# Side-chain requirements of a nanobody interface on a UPF0102 protein

A glutamine stands on a helix of the bacterial UPF0102 protein COS84_09590, presenting a polar amide among isoleucine and leucine side chains. The site around it also takes in a tyrosine and two lysines, a neighbouring strand, and the glutamate that ends the chain. A 112-residue nanobody directed at this surface was the starting design.

Target sequence: MKKLKVRGKRKELGQKGEEAAALYLRRKGYKIIEQNYRYSRLGEIDLIAQEGKDLVFVEVKTRSSLSFAEPEEAVNYQKQKRIIKLAQGYLLNQKLDQVSCRFDVVSIIIDQGGKIKSIKLIRDAFGE

Starting nanobody sequence: EVQLVESGGGLVQAGGSLRLSCVASGITVSSRWMAWYRQPPGNERDWVATIYRGNLDYADSVKGRFTVSRDNAKNTLYLQMNSLEPEDTATYYCWDLRKTIWGQGTLVTVSS

The two are predicted to dock like this:
């Protein structure tokens, strides 16, 4: 019973985190273009947004406040590579040329009741 | 301002080899996520290879035949193409992710 609740809770947690990230970014002046953009079997990009002249690919990291409090704002290299390939596919599919782009991370901590405990935006987090 | 200039294309017989160059300005090649693409005549651009911080990834169709490398002193990215087949005939492009900038391309023709 606990294991099943933890699994269901993690999926719900991720969805809540993505919704919270989108609202947060809109308040920060981002214009959300796409949510959960999928390209082939590589997976998906959580959010694609415009901020000023930059096209921004956003990875949302959501954690429960009950998990160990390690600062896992960084996206591991394999995930970075996947996100970059997905962004590449988006750029080509949309035929975008001479557009500045970057990769941001939004880190969110949510408690058991679904309350947002913190939101942290890391601009230009990877993709150099 | 970022500029990418490809060179080294030409006519080669099947089984042969060529090395393409992409000279970059306005960026430091070793610090950028960059790729090689190719556009066969009458077709869309296909991904060939990617380099990011010394990590290399290749399209399945070129694995074991193509190698990406760089010379940081010359700020140049290379594509070594071995065991060329007629299907490799294409204009080859260098591409920079952060500015979505393409080079002008260099034509490779592989004859049987």
């Amino acid at each position: 019973m606990k294991k099943l609740k933890v699994r269901g809770k993690r999926k719900e947690l991720g969805q809540k985190g993505e919704e919270a990230a989108a609202l947060y970014l809109r308040r920060k002046g981002y214009k959300i273009i796409e949510q959960n953009y999928r390209y082939s079997r590589l997976g998906e990009i959580d959010l694609i947004a415009q901020e000023g002249k930059d096209l921004v690919f956003v990875e949302v990291k959501t954690r429960s406040s009950l998990s160990f409090a390690e600062p896992e704002e960084a996206v591991n290299y394999q995930k970075q590579k996947r996100i970059i390939k997905l962004a590449q596919g988006y750029l080509l599919n949309q035929k975008l040329d001479q557009v500045s782009c970057r990769f941001d991370v939004v880190s969110i901590i949510i408690d058991q009741g679904g309350k947002i405990k913190s939101i942290k935006l890391i601009r230009d987090a990877f993709g150099e | 301002e970022v500029q990418l200039v490809e060179s080294g294309g030409g006519l080669v017989q099947a089984g042969g080899s060529l090395r393409l160059s992409c000279v970059a300005s306005g960026i430091t090649v070793s610090s950028r996520w960059m790729a090689w693409y190719r556009q066969p005549p009458g077709n869309e651009r296909d991904w060939v290879a990617t380099i990011y911080r010394g990590n290399l990834d290749y399209a399945d169709s070129v694995k074991g035949r193509f190698t990406v490398s760089r010379d940081n002193a010359k700020n140049t990215l290379y594509l070594q193409m071995n065991s060329l087949e007629p299907e490799d005939t294409a204009t080859y492009y260098c591409w920079d992710l952060r500015k979505t900038i393409w080079g002008q391309g260099t034509l490779v023709t592989v004859s049987s």

Residues are numbered sequentially along each chain, without an antibody numbering scheme. All structures, and all verdicts on whether binding rose, fell or held, came from computation rather than measurement.

At the outset, the nanobody's CDR1, CDR2 and several framework residues lay against the target helix, while CDR3 formed backbone hydrogen bonds with target residues Gln98 to Cys101. Each variant was made from, and compared with, the best design so far, called the reference.

## 1. Position 97

The first variant had phenylalanine in place of Leu97, a CDR3 residue that rested against the target's Ile84, Cys101 and Phe103. Computed binding went down, and the starting design remained the reference. The ring reached target Phe57, Ala87 and Leu91 and kept Cys101 and Phe103, but lost Ile84. This hydrophobic hollow between helix and strand probably suited the shape of leucine better, even though the ring touched more residues.

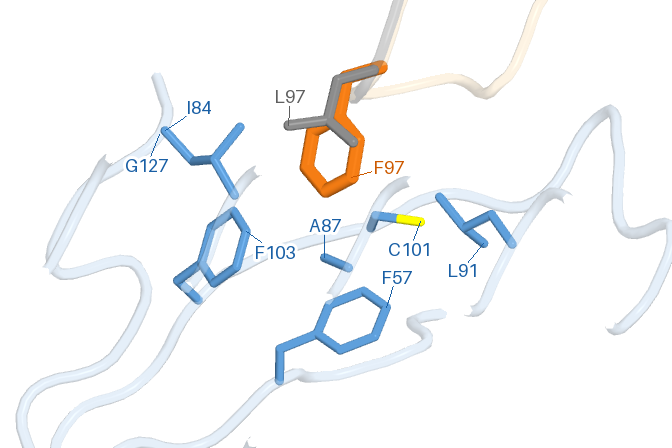
Phenylalanine in place of Leu97 near target Ile84, Leu91, Cys101 and Phe103, with the old side chain gray, the new one orange and target residues blue. Here and below, any dashes link polar atoms that lie close in one sampled model; the discussion ignores those that don't recur across predictions.

## 2. Positions 31 and 95

Tyrosine in place of Ser31 was combined with serine in place of Trp95. In CDR1, Ser31 only grazed target Glu128, whereas Trp95 of CDR3 lay on Gln88 and Leu91. Predicted affinity fell sharply, and the pair was dropped. The variant could not be placed reliably on the target. Removing a large ring from the helix face is a plausible cause, although neither substitution was tested alone.

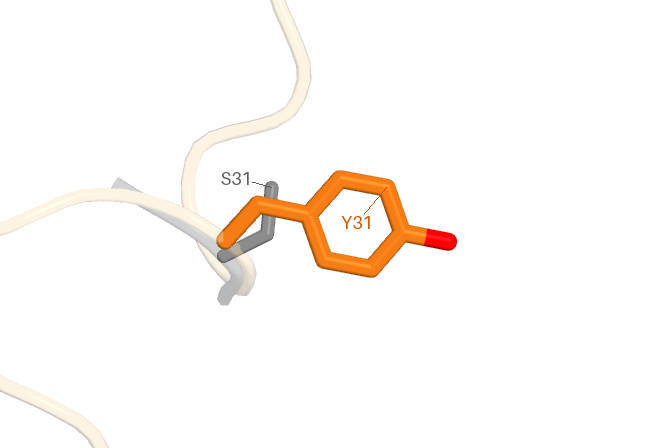
Tyrosine in place of Ser31, with the variant laid onto the reference pose and no target residue near enough to draw.

## 3. Positions 55 and 56

In CDR2, this variant carried aspartate in place of Asn55 and isoleucine in place of Leu56. Asn55 had leaned on target Tyr77 and hydrogen-bonded to it, while Leu56 had no lasting contact. The pair was predicted to boost binding greatly and became the reference. Asp55 preserved both interactions with Tyr77 and added a salt bridge to target Lys81, and the binder's Leu97 picked up Gln88. Ile56 made no persistent contact either. A negative charge of the same size as asparagine, set beside a lysine, is an attractive explanation, but a contribution from Ile56 cannot be excluded.

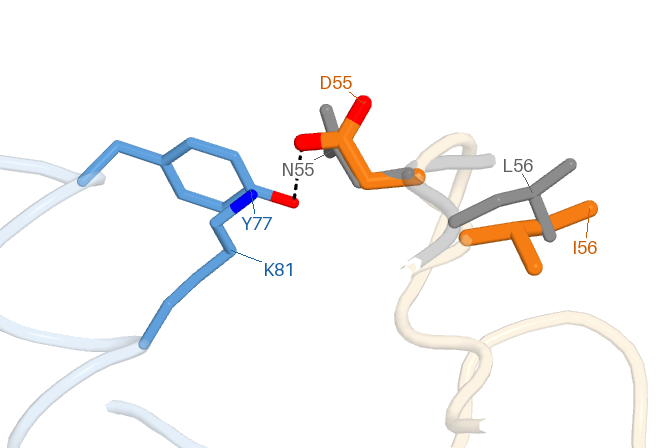
Aspartate in place of Asn55 and isoleucine in place of Leu56, with target Tyr77 and Lys81.

## 4. Position 31

Arginine in place of Ser31 put a long, positive side chain where the serine had just brushed target Glu128. The variant was a better predicted binder and took over as the reference. Arg31 likewise made only marginal contact with Glu128, so the contacts did not explain the gain.

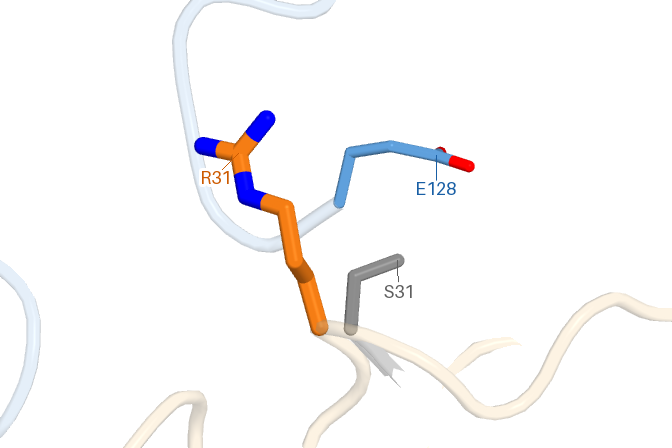
Arginine in place of Ser31, with target Glu128.

## 5. Position 100

Asparagine in place of Thr100 altered a CDR3 residue that sat against target Leu91 and Asp97 and hydrogen-bonded to the backbone of Gln98 and Val99. The substitution was predicted to be very harmful and was not kept. Asn100 retained Leu91 and the main-chain bond to Gln98, but left Asp97 and exchanged its other bonds for one to the backbone of target Leu96. Farther away, the binder's Trp33 and Tyr52 lost helix contacts. The larger amide may have fitted poorly against this loop and shifted the whole nanobody.

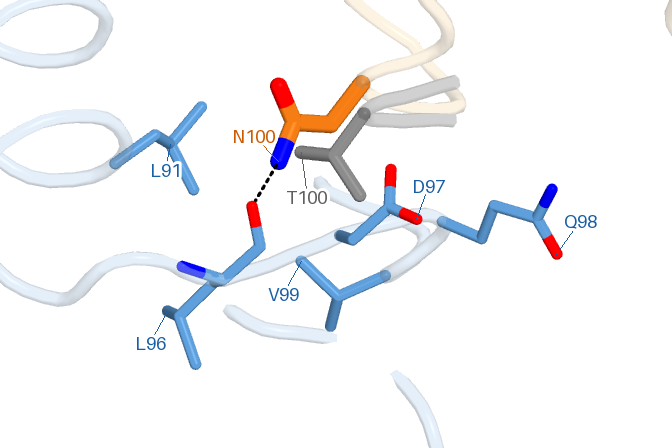
Asparagine in place of Thr100, with target Leu91 and Leu96 to Val99.

## 6. Position 33

With glutamine in place of Trp33, CDR1 gave up a ring that covered target Lys81, Ile84 and Lys85 and hydrogen-bonded to Gln88. Predicted affinity fell, so the tryptophan stayed. Gln33 still touched Ile84 and bonded to Gln88, but reached neither lysine, and the binder's Tyr52 and Leu97 each lost a helix contact. A hydrogen bond apparently could not stand in for a broad, flat surface.

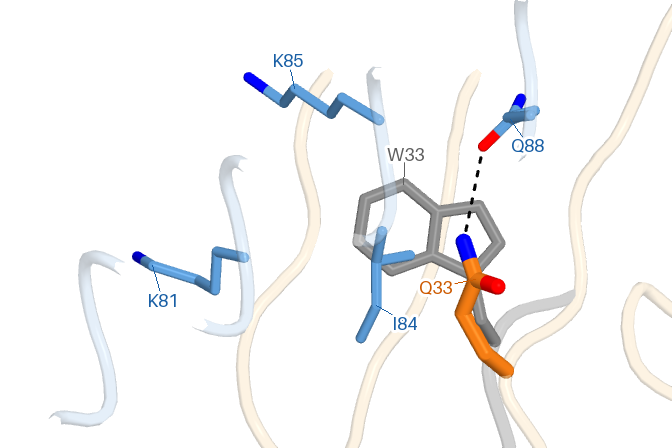
Glutamine in place of Trp33, with target Lys81, Ile84, Lys85 and Gln88.

## 7. Positions 52 and 100

Histidine in place of Tyr52 was paired with valine in place of Thr100. Tyr52 of CDR2 had spanned target Tyr77, Lys81, Ile84 and Gly127, with hydrogen bonds to Tyr77, Gln80 and Gly127, while Thr100 had gripped the loop around Gln98. Computed binding went down steeply, and both were discarded. His52 contacted only Tyr77. Val100 lay against Leu91 and Val99 but, having no hydroxyl, kept only the main-chain bond to Gln98. Either loss, or both, could have been responsible.

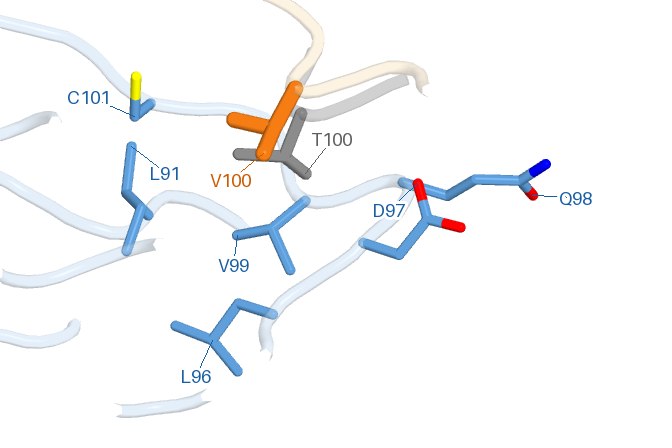
Valine in place of Thr100, with target Leu91, Leu96 to Val99, and Cys101.

## 8. Position 100

Serine in place of Thr100 removed a methyl group from the residue lying against target Leu91 and Asp97. This was predicted to be harmless, though no improvement, and the reference stood. Ser100 lost Leu91 but stayed on Asp97, kept the main-chain bond to Gln98 and bonded to the backbone of Leu96. The binder's Trp102 also gained a hydrogen bond to target Asp97. Since asparagine had bonded to Leu96 too, small size and a hydroxyl seemed more important than that particular bond.

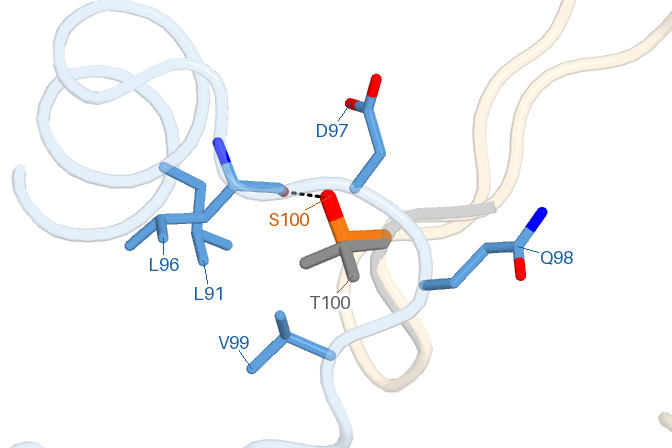
Serine in place of Thr100, with target Leu91 and Leu96 to Val99.

## 9. Position 33

Phenylalanine in place of Trp33 set a smaller ring where the tryptophan had met target Lys81, Ile84, Lys85 and Gln88. Predicted affinity was essentially unchanged, and Trp33 was retained. Phe33 rested on Ile84 and Gln88 without a hydrogen bond, while the binder's Asp55 pressed against Lys81 and its Asp57 formed a salt bridge with Lys85. Set beside the glutamine result, this suggested that the ring mattered more than the bond.

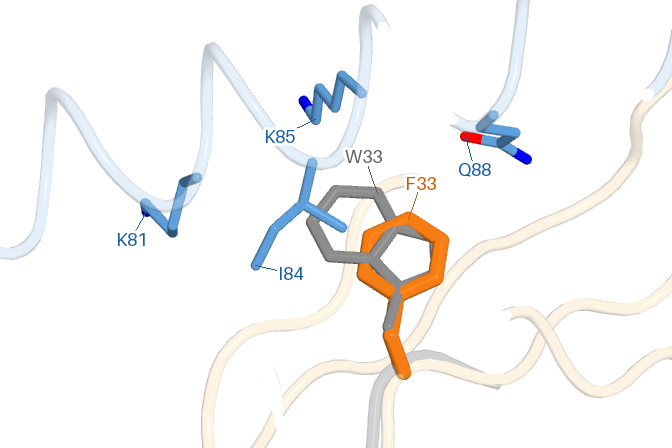
Phenylalanine in place of Trp33, with target Lys81, Ile84, Lys85 and Gln88.

## 10. Positions 33 and 52

Two rings on the helix were exchanged together, with tyrosine in place of Trp33 and phenylalanine in place of Tyr52. Both original residues had touched target Lys81 and Ile84. Computed binding held about level, leaving the reference as it was. Tyr33 lay on Ile84 and Gln88 and hydrogen-bonded to the latter. Phe52 kept all the tyrosine's packing and its backbone bond to Tyr77, but lost the bonds to Gln80 and Gly127. The hydroxyl of Tyr52 therefore appeared dispensable, at least in this pairing.

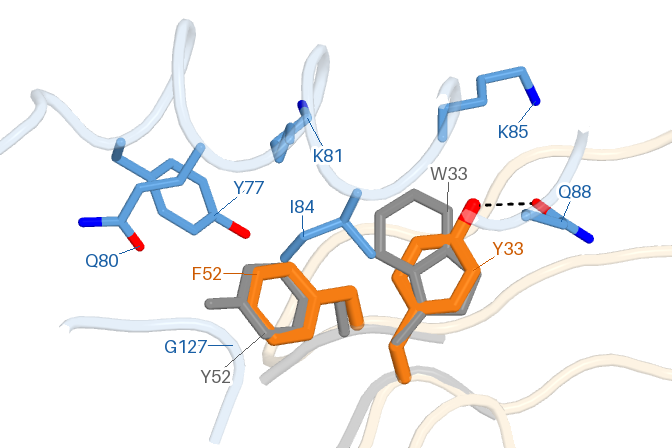
Phenylalanine in place of Tyr52 and tyrosine in place of Trp33, with target residues including Tyr77, Gln80, Lys81, Ile84 and Gln88.

## 11. Positions 97 and 99

CDR3 received lysine in place of Leu97 and serine in place of Lys99. The leucine had nestled among target Ile84, Gln88, Leu91 and Phe103, and the lysine had bonded to Ser100 and the backbone of Val99. The result was a far poorer predicted binder and was set aside. No dependable arrangement of the complex emerged. Burying a charge in a hydrophobic hollow is usually costly and may have been the cause, but the effect of Ser99 was not separated.

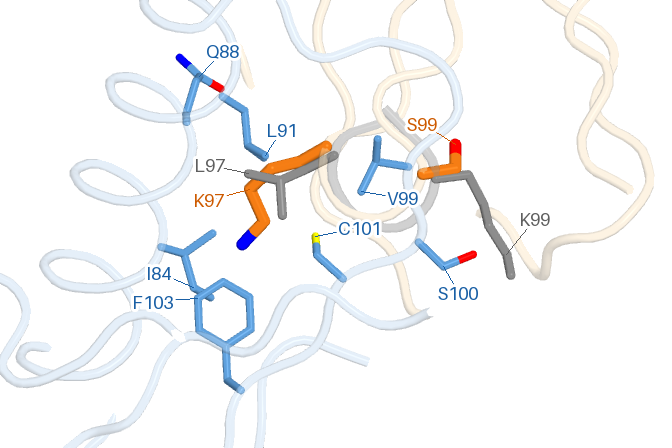
Lysine in place of Leu97 and serine in place of Lys99, laid onto the reference pose, with target residues including Ile84, Leu91, Ser100 and Phe103.

## 12. Position 31

Histidine in place of Arg31 shortened a side chain that had only skimmed target Glu128. The substitution was predicted to leave binding much the same, and arginine remained. His31 lay against Glu128 and hydrogen-bonded to it, and the binder's Arg98 gained a bond to the backbone of target Gly127. Extra contacts with this probably mobile chain end thus brought no evident benefit.

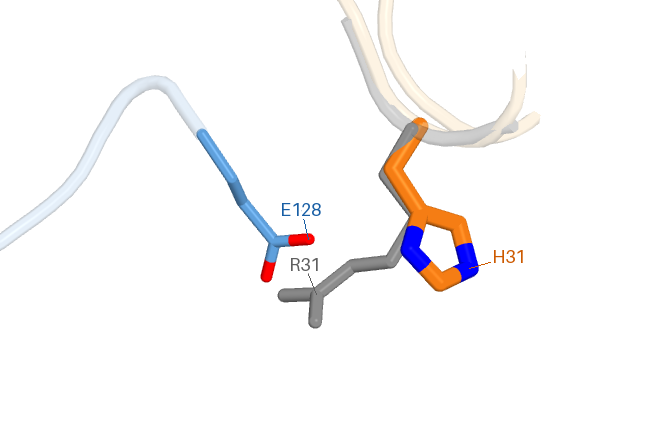
Histidine in place of Arg31, with target Glu128.

## 13. Positions 32 and 98

This variant had phenylalanine in place of Arg32 in CDR1 and tyrosine in place of Arg98 in CDR3. Both arginines had touched target Glu128, and Arg98 had also bonded to the backbone of Cys101, rested on Arg102 and formed a salt bridge with Asp124. The pair was predicted to diminish binding severely and was not adopted. Phe32 scarcely reached Glu128. Tyr98 kept the main-chain bond to Cys101 and met Phe103, but lost the salt bridge. Two positive charges had left an acidic region at once, so neither substitution could be singled out.

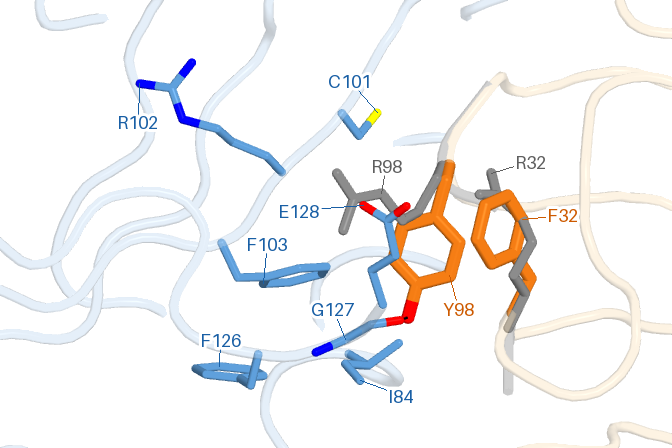
Tyrosine in place of Arg98 and phenylalanine in place of Arg32, with target residues including Cys101, Arg102, Phe103 and Glu128.

## 14. Position 32

Lysine in place of Arg32 preserved the positive charge resting against target Glu128. Predicted affinity dropped markedly, and the arginine was kept. Lys32 still touched Glu128, so its own contacts offered no explanation. The neighbouring Trp33, however, lost target Lys81 and Lys85, and the binder's Tyr52 lost Lys81. Arginine may have helped hold these loops in position, which would also fit the preceding variant.

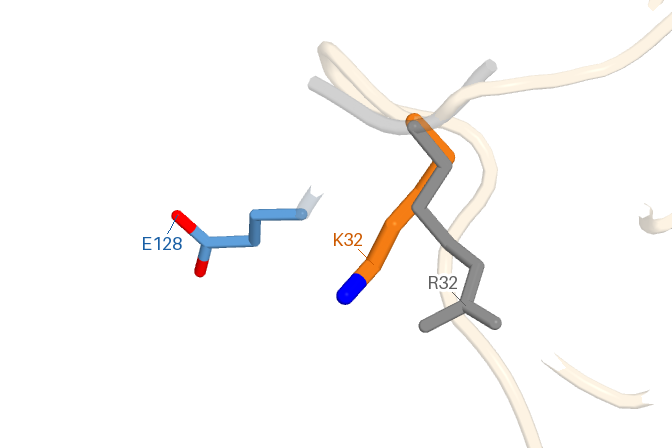
Lysine in place of Arg32, with target Glu128.

## 15. Positions 50 and 98

Asparagine in place of Thr50 accompanied leucine in place of Arg98. Thr50 of CDR2 had been at the edge of contact with target Gln88, while Arg98 had engaged Cys101, Arg102, Asp124 and Glu128. Computed binding went up, making this variant the reference. Asn50 hydrogen-bonded to Gln88. Leu98 gave up the salt bridge but kept the main-chain bond to Cys101 and settled against Cys101 and Phe103. Elsewhere, the binder's Arg53 gained a bond to the backbone of Glu128, and its Tyr52 lost one to Gly127. The amide pairing, the hydrophobic packing or both may have helped, and the salt bridge was evidently not essential.

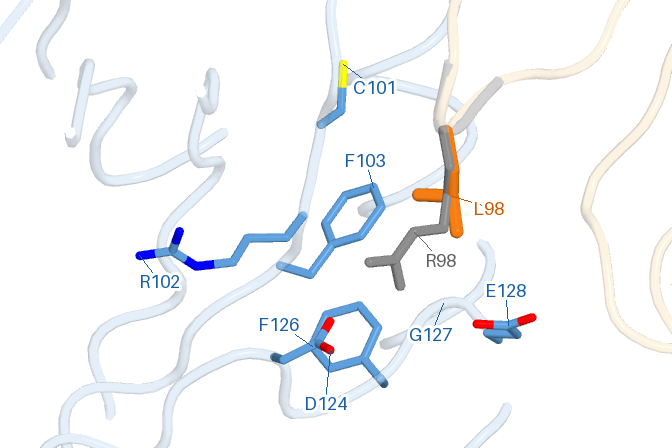
Leucine in place of Arg98, with target residues including Cys101, Arg102, Phe103 and Asp124.

## 16. Position 52

Glutamine in place of Tyr52 removed the ring lying across target Tyr77, Lys81, Ile84 and Gly127. This was predicted to be strongly harmful, and the reference was unchanged. Gln52 made only glancing contacts, while the binder's Trp33 lost its hold on Lys85 and Gln88 and its Arg53 left Tyr77. Together with the phenylalanine and histidine variants, this pointed to a need for a large, mostly nonpolar ring.

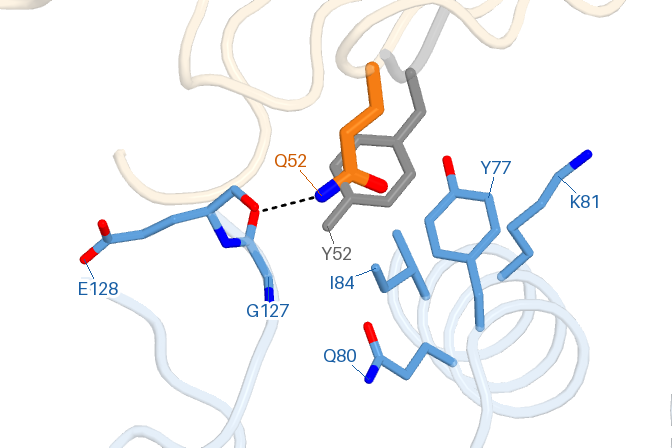
Glutamine in place of Tyr52, with target residues including Tyr77, Lys81, Ile84 and Gly127.

## 17. Positions 35 and 99

Tyrosine in place of Ala35 was combined with phenylalanine in place of Lys99. Ala35 of CDR1 had barely reached target Gln88, and Lys99 had bonded to Ser100 and the backbone of Val99. The variant was a much poorer predicted binder and was not carried forward. Tyr35 lay against Gln88 and hydrogen-bonded to it, but the binder's Trp33 and Asn50 both lost their bonds to that glutamine. Phe99 kept the main-chain bond and still touched Ser100, without bonding to it. Crowding at Gln88 was a likely cause, although the loss of Lys99 may have contributed.

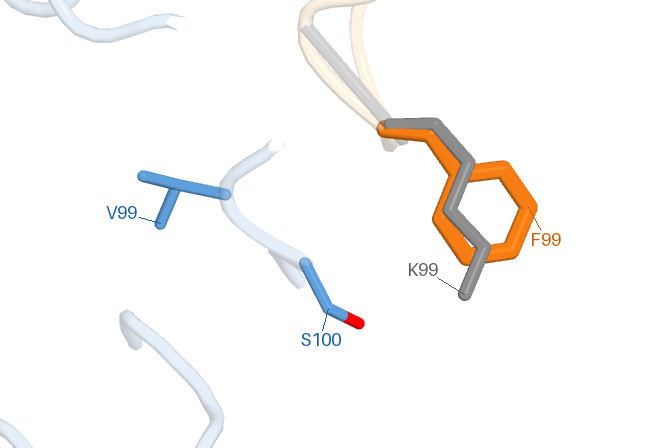
Phenylalanine in place of Lys99, with target Val99 and Ser100.

## The resulting design and the demands of the site

The best design overall was variant 15, which differed from the start by Arg31, Asn50, Asp55, Ile56 and Leu98. It was a far better predicted binder than the starting nanobody, and its interface was modelled with confidence.

Resulting nanobody sequence: EVQLVESGGGLVQAGGSLRLSCVASGITVSRRWMAWYRQPPGNERDWVANIYRGDIDYADSVKGRFTVSRDNAKNTLYLQMNSLEPEDTATYYCWDLLKTIWGQGTLVTVSS

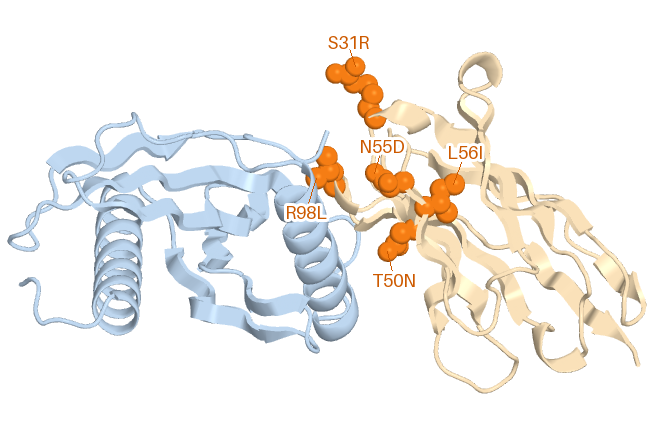
The whole final complex, with the target pale blue, the binder pale orange and the side chains that differ from the start as orange spheres.

Along the target helix, the predictions favored aromatic rings at binder positions 33 and 52, with some freedom in the choice of ring. They favored leucine at 97, between target Ile84, Leu91 and Phe103, and retention of Trp95, although that residue was changed only in a pair. Aspartate at 55, facing Lys81, and asparagine at 50, facing Gln88, each belonged to a pair predicted to be helpful.

Along the strand and loop, the better predicted binders kept the backbone pairing of CDR3, with threonine or serine at 100 and lysine at 99, the latter never tested alone. Leucine was accommodated at 98. Near target Glu128, the predictions favored arginine specifically at 32, and arginine or histidine over serine at 31.

They argued against glutamine at 33 or 52, phenylalanine at 97, asparagine at 100 and lysine at 32. More tentatively, since the evidence came from paired substitutions, they also discouraged a charge at 97 and added bulk at 35, where a large side chain could crowd the other partners of Gln88.